Biochemist: The target is an HNH nuclease domain-containing protein from a marine sediment metagenome, possibly just one domain of it. Its sequence is: MLSLNSLSLDYMWENVSRGDPDECWEWLGERHKSGHGRLKAVNHAGKEIYLSAHRVIWGLVNGREGIKRKTLHHECENPPCCNLRHLQPMTKAAHVDLHRPKEGDNE

Our starting minibinder has 83 residues: SNSNLSEKERPFMDVVLGQMIRNVLKEFGLSFKEAATNPKLRELVIELVPAAAKRAGLSSMTDEEIREFVEEIIAEEARRRQQ

Computed backbone of the complex, before any changes:
Amino acid sequence: MLSLNSLSLDYMWENVSRGDPDECWEWLGERHKSGHGRLKAVNHAGKEIYLSAHRVIWGLVNGREGIKRKTLHHECENPPCCNLRHLQPMTKAAHVDLHRPKEGDNE
Amino acid sequence: SNSNLSEKERPFMDVVLGQMIRNVLKEFGLSFKEAATNPKLRELVIELVPAAAKRAGLSSMTDEEIREFVEEIIAEEARRRQQ
């Protein structure tokens, strides 16, 4: 069982199908029913938790502060992708605009 | 790739270390452009990124290997901006 303190880029990348910089890099491990990559870890209290693979990789590289209370959107629309170039932190407002609700301020 | 770097490792390093360079620069309010055109900022980034990479657990690479990738990424950006 992997602890949160043992998460590392070396570990995560062994579980990613890496390709060219513009290709999708798919998680090779377990997937959530949504298609997102996931992994099991043990928190500081000794309890098992599931983590999103793309969010773990993002946090290791960029820090977690930038994605707290944000969606980490897959620009490629491929849920198991872990290529940082295909991931964008997105506020709720930006996510709504992506659905094109026609509520812009064109007044 | 147009270098003697491994074709498999170059895309990974471009994406990951490129982002770490931006992160280091952001802490100082600086852009990649500024590091590409200022030798002192270039040296600062080359010195700081290996520590950031090791904190993220990129331990399979030596500091020297990381510095070489970082230097090439910055040099490539500098060449692009002179075009």

Where does it sit?

Structural biologist: On a site that combines helical target residues, including L9, D10, W13, V61, N62 and R85, with loop residues such as R18, D20, P21 and W25. The binder's first helix covers most of it, while binder residues 56 to 60, at the end of the third helix and in the next loop, hold target L9 and D10. All structures and binding outcomes here come from modeling, not measurement.

Biochemist: With that design as the baseline, what do the binder mutations F12E, G57F and S60A do?

Structural biologist: Predicted affinity is far lower, and no reliable complex emerges. In the baseline, F12 lies against target W13, R18 and W25, while G57 and S60 hydrogen-bond to target D10. Glutamate probably suits that aromatic patch poorly, and alanine lacks serine's hydroxyl.

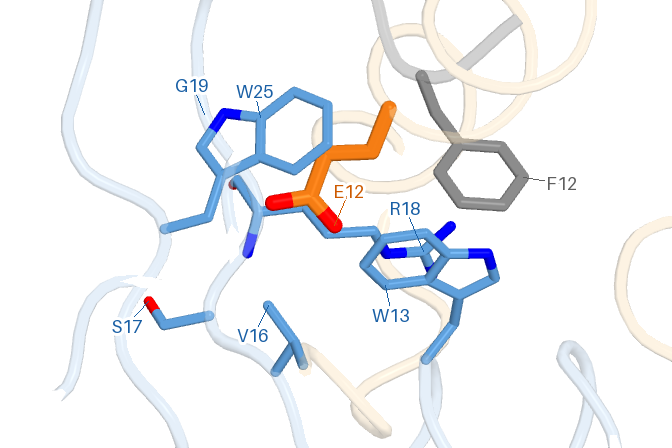
F12E on the baseline pose near target W13, R18 and W25, with the old side chain gray, the new one orange and target residues blue. In every panel, a dashed line is a polar contact in that particular model; some don't hold up in repeat predictions, and the text doesn't count them.

Biochemist: What about K8D, V16F and S60N?

Structural biologist: This candidate is expected to be a much weaker binder, with no dependable pose. K8 has no steady contact to lose, but phenylalanine may crowd the spot where V16 meets target W13, and asparagine may disturb S60's bonds to target D10.

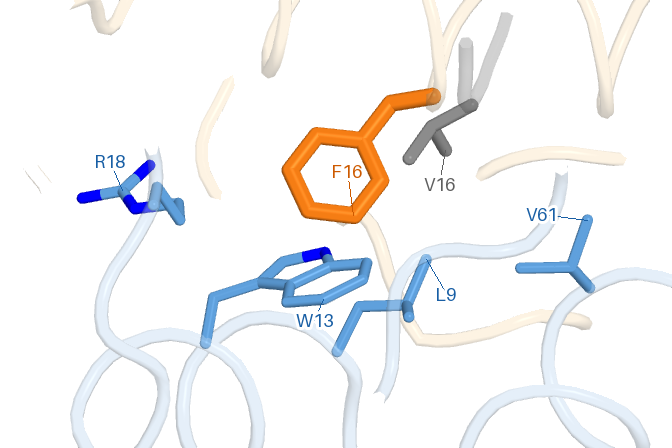
V16F on the baseline pose, with target L9, W13 and V61.

Biochemist: And F12L, D14Q and V16A?

Structural biologist: They are predicted to weaken binding sharply, leaving the pose uncertain. D14 has no steady partner, but F12 and V16 both touch target W13, so shrinking them together plausibly leaves that tryptophan poorly covered.

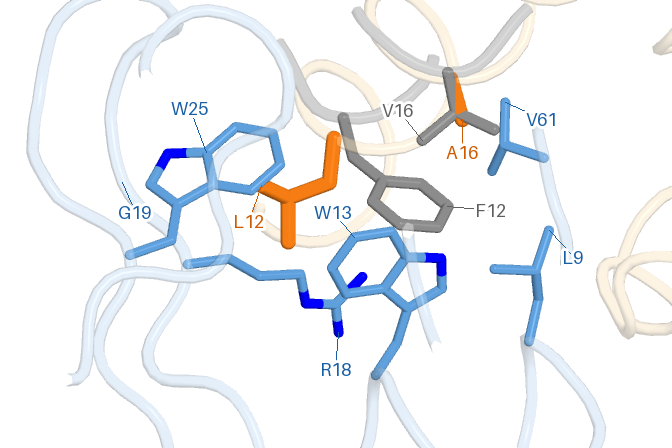
F12L and V16A on the baseline pose, with target W13, R18 and W25.

Biochemist: How do P11A, D14Y and S59T fare?

Structural biologist: Predicted affinity increases, and this becomes the baseline. A11 keeps proline's contacts with target D20 and P21, and may suit the helix better. Y14 brushes target R85, where aspartate had no steady contact. T59 keeps the backbone hydrogen bond to target D10 and adds one from its side chain, while binder K8 now rests on target R18. Any of these could contribute.

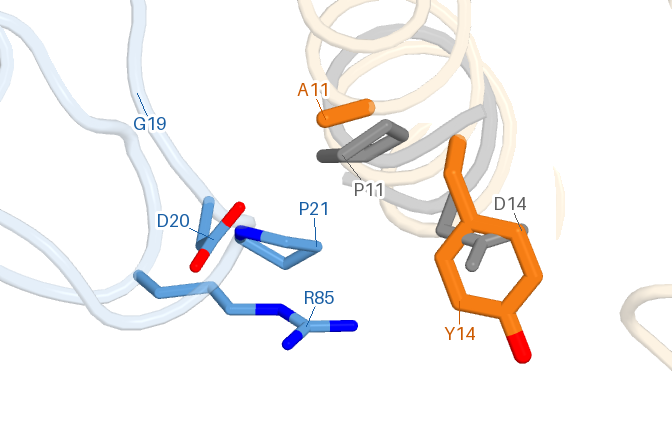
P11A and D14Y, with target D20, P21 and R85.

Biochemist: What happens with L5F, Q19R and P50I?

Structural biologist: They are expected to enhance affinity, so all three carry forward. Q19 touched target V61, N62 and L84 and hydrogen-bonded to N62. The longer R19 lies along target W58, V61 and N62 and hydrogen-bonds to the backbone of L84. Binder K8 gains a bond to the target's R18 backbone, while N23 loses its bond to the V61 backbone. Positions 5 and 50 make no steady contact before or after, so arginine is the likeliest cause, though it isn't isolated.

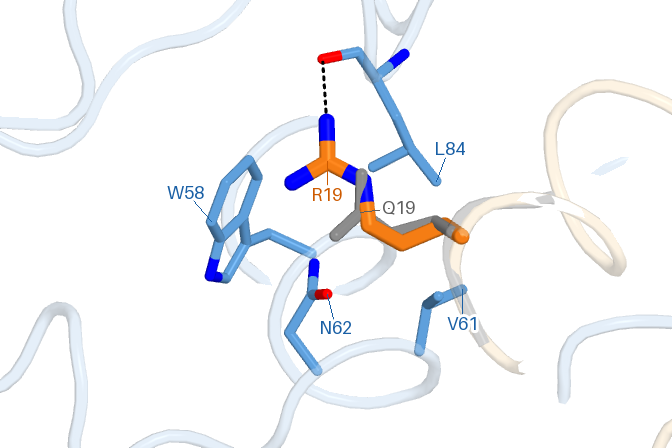
Q19R, with target W58, V61, N62 and L84.

Biochemist: How about A11Y, F12V and S60Y?

Structural biologist: Predicted affinity decreases steeply, and the model finds no trustworthy pose. Tyrosines may be too bulky where A11 meets target D20 and P21 and where S60 bonds to target D10. Valine also offers target W13 and W25 less surface than F12 does.

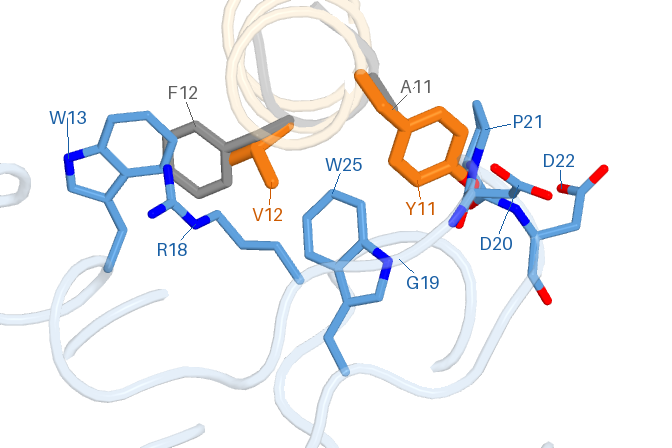
A11Y and F12V on the baseline pose, with target W13, D20, P21 and W25.

Biochemist: And K8G, G18E and T59Q?

Structural biologist: This is expected to be a stronger binder, and it becomes the baseline. The contacts don't explain why. G8 gives up lysine's packing and hydrogen bond with target R18, only grazing R18 and G19, and Q59 keeps just the backbone bond to target D10. Binder position 18 has no steady contact either way, though glutamate may stabilize the helix better than glycine.

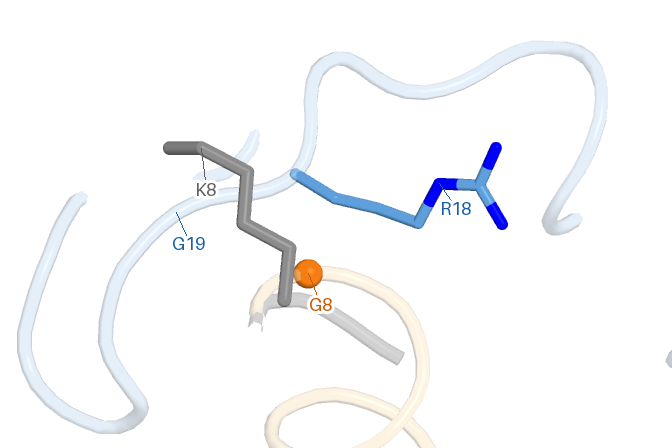
K8G, with target R18 and G19.

Biochemist: What do E9Q, V15L and M20Q give?

Structural biologist: Much lower predicted affinity, without a credible pose. In the baseline, E9 touches target W13, V15 nestles among target P21, W25 and R85, and M20 covers target V61. Leucine may overfill valine's space, and glutamine is a more polar partner for V61.

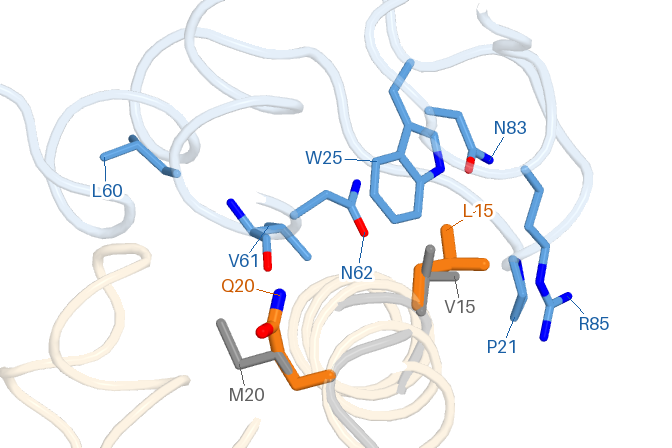
V15L and M20Q on the baseline pose, with target P21, W25, V61 and R85.

Biochemist: What about E9N, A56V and Q59L?

Structural biologist: They are expected to reduce affinity greatly. N9 trades target W13 for a hydrogen bond to target R18, and binder V16 replaces M13 against W13. Like A56, V56 touches target L9 and L60 and bonds to the L9 backbone, and L59 keeps the backbone bond to target D10. These modest changes don't account for so large a drop.

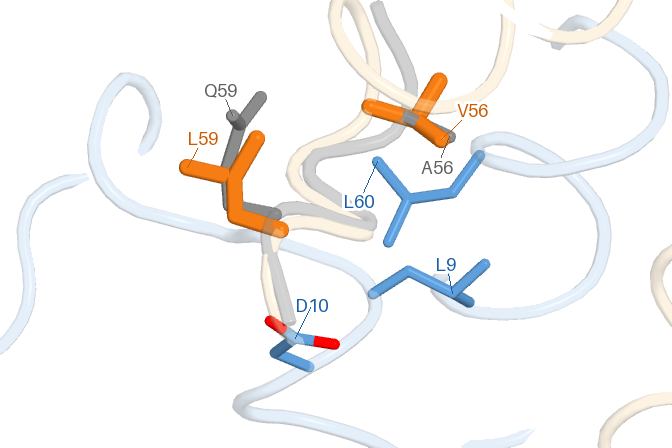
A56V and Q59L, with target L9, D10 and L60.

Biochemist: How do M13A, Y14R and N23S compare?

Structural biologist: Predicted affinity is much lower. A13 hardly reaches target W13, which methionine rested on. R14 loses tyrosine's light touch on target R85, and the shorter S23 loses the hydrogen bond to target N62. A new salt bridge between binder E18 and target R85 apparently cannot compensate.

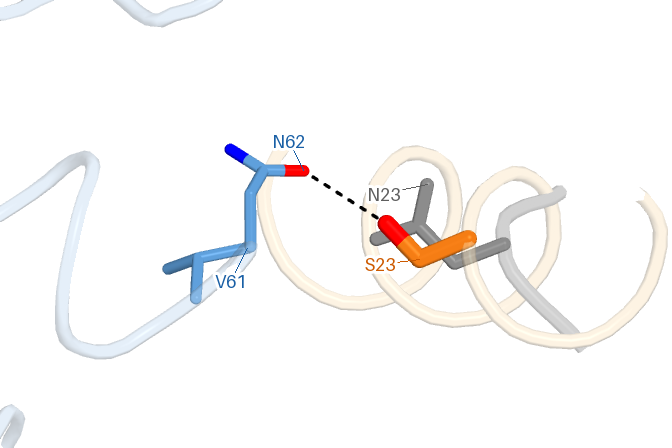
N23S, with target V61 and N62.

Biochemist: And A11V, R19L and G57F?

Structural biologist: The candidate is expected to be a far weaker binder, and its placement is unresolved. Leucine cannot make R19's side-chain hydrogen bond to target L84. Valine adds bulk beside target D20 and P21, and phenylalanine may distort the loop where G57 bonds to target D10.

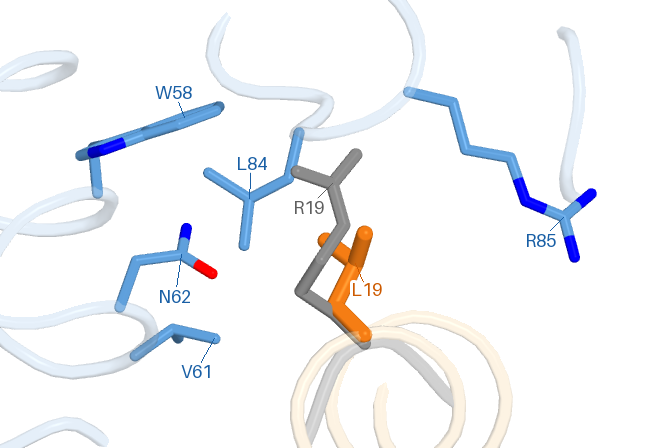
R19L, with target W58, V61, N62 and L84.

Biochemist: What comes of E9D, F12L and L58H?

Structural biologist: Predicted affinity decreases, and the binder shifts. D9 loses target W13 and H58 loses target L9, although L12 still touches target W13 and W25 and adds R18. Binder Y14 settles against target P21 and R85, and V15 reaches target N83. But A11 leaves target D20, M13 leaves W13 and R19 leaves V61, and the losses seem to outweigh the gains.

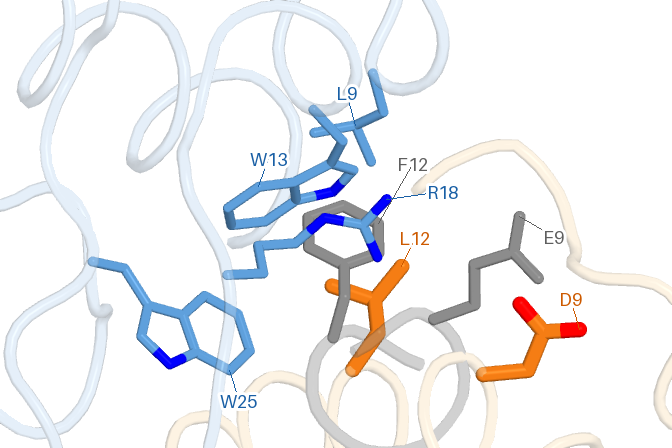
F12L and E9D, with target W13, R18 and W25.

Biochemist: What about V16R, M20Y and G57F?

Structural biologist: They are predicted to weaken binding severely, with no convincing complex. V16 and M20 both lie against target V61 in this baseline, a nonpolar spot that may accept neither a charge nor a large ring. G57F again puts the backbone bond to target D10 at risk.

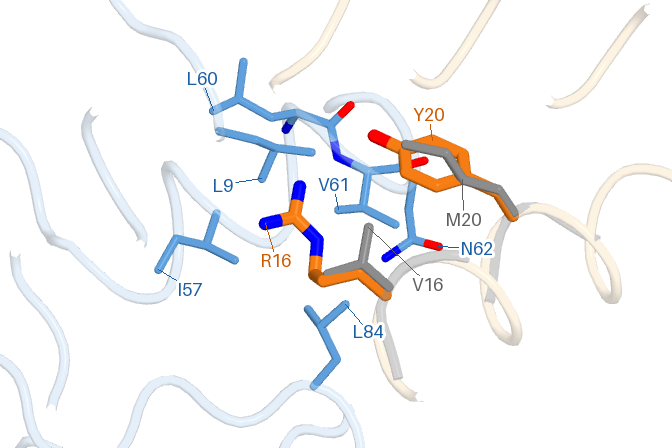
V16R and M20Y on the baseline pose, with target L60, V61 and N62.

Biochemist: And E9L, F12A and G57N?

Structural biologist: Predicted affinity is far lower. Binder L9 leaves target W13 and only skims R18. A12 touches target W13, R18 and W25, but with much less surface than phenylalanine. N57 contacts target S8 instead of bonding to D10, and neighboring L58 loses target L9, suggesting that the loop depends on glycine. Binder A11 also loses target D20, while V16 gains W13.

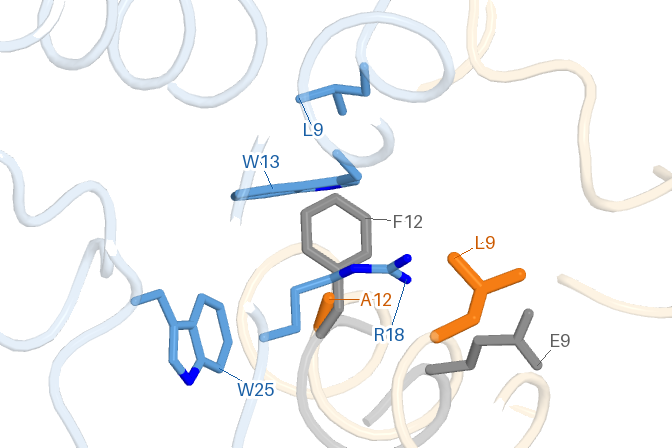
F12A and E9L, with target W13, R18 and W25.

Biochemist: How do V15M, M20I and N23Q do?

Structural biologist: They are expected to reduce affinity substantially, and no pose is reliable. Methionine may overfill V15's niche by target P21, W25 and R85, branched isoleucine may fit target V61 less well than M20, and glutamine may misplace the amide that bonds to target N62.

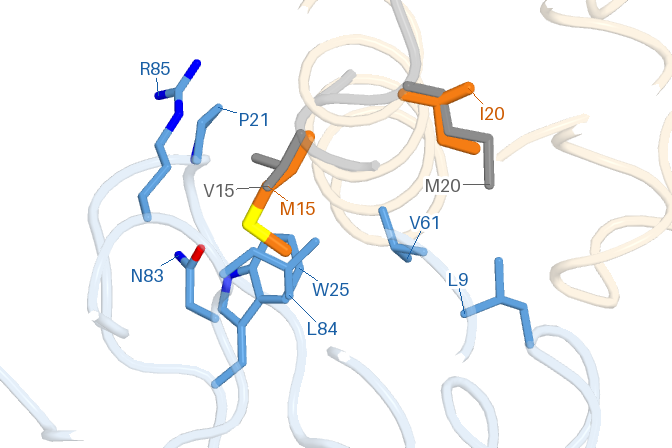
V15M and M20I on the baseline pose, with target P21, W25, V61 and R85.

Biochemist: What about E9L, A11Q and Q59V?

Structural biologist: This is expected to be a weaker binder. Binder L9 keeps glutamate's contact with target W13, and V59 keeps the backbone bond to target D10. Q11 still touches target P21 but swaps D20 for G19, hinting that a small residue fits better.

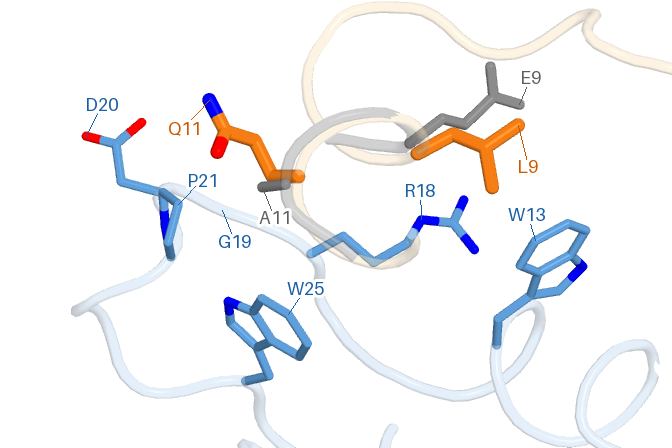
A11Q and E9L, with target W13, G19, D20 and P21.

Biochemist: And F12G, N23S and Q59F?

Structural biologist: Predicted affinity decreases sharply, and the pose is undetermined. Glycine removes the ring that meets target W13 and W25, and serine is probably too short to bond to target N62. Whether F59 keeps the backbone bond to target D10 is unknown.

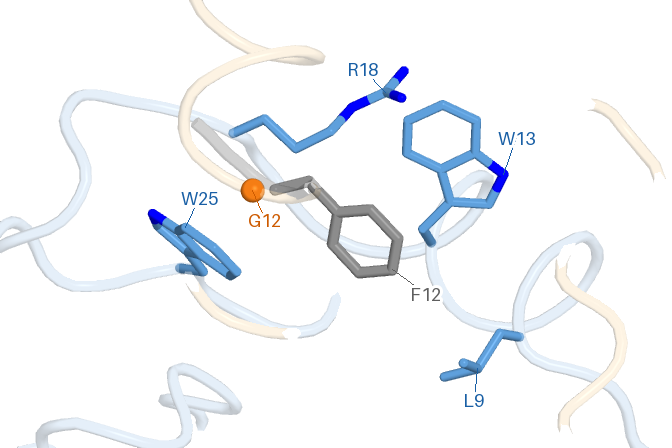
F12G on the baseline pose, with target W13, R18 and W25.

Biochemist: Which design is best overall?

Structural biologist: The baseline set by K8G, G18E and T59Q. Relative to the start, it carries L5F, K8G, P11A, D14Y, G18E, Q19R, P50I and S59Q. Its predicted affinity is far higher, and its interface is modeled with confidence. Its sequence is: SNSNFSEGERAFMYVVLERMIRNVLKEFGLSFKEAATNPKLRELVIELVIAAAKRAGLQSMTDEEIREFVEEIIAEEARRRQQ

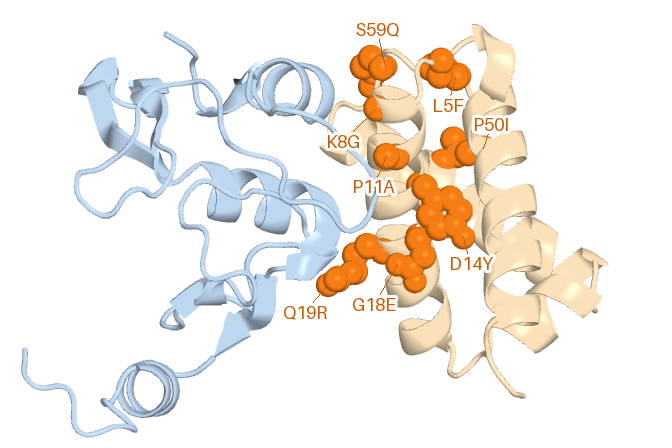
The whole final complex, with the target pale blue, the binder pale orange and side chains that differ from the start as orange spheres.

Biochemist: So what does this target want from a binder?

Structural biologist: The mutations come in groups, so each preference is an inference. Along the first helix, the predictions favor aromatic F12 against target W13 and W25, with E9 and M13 also on W13. They favor small A11 by target D20 and P21, compact V15 by P21, W25 and R85, and nonpolar V16 and M20 on V61. Long R19 reaches the target's L84 backbone, and N23's amide bonds to target N62.

Further along, they favor A56 and L58 against target L9, with G57 and S60 hydrogen-bonding to target D10. Position 59 keeps its backbone bond to D10 with several side chains, though the best design has polar glutamine.

They argue against replacing F12, G57 or S60, enlarging positions 11, 15 or 16, and shortening R19 or N23. An added hydrogen bond or salt bridge does not appear to make up for losing that fit.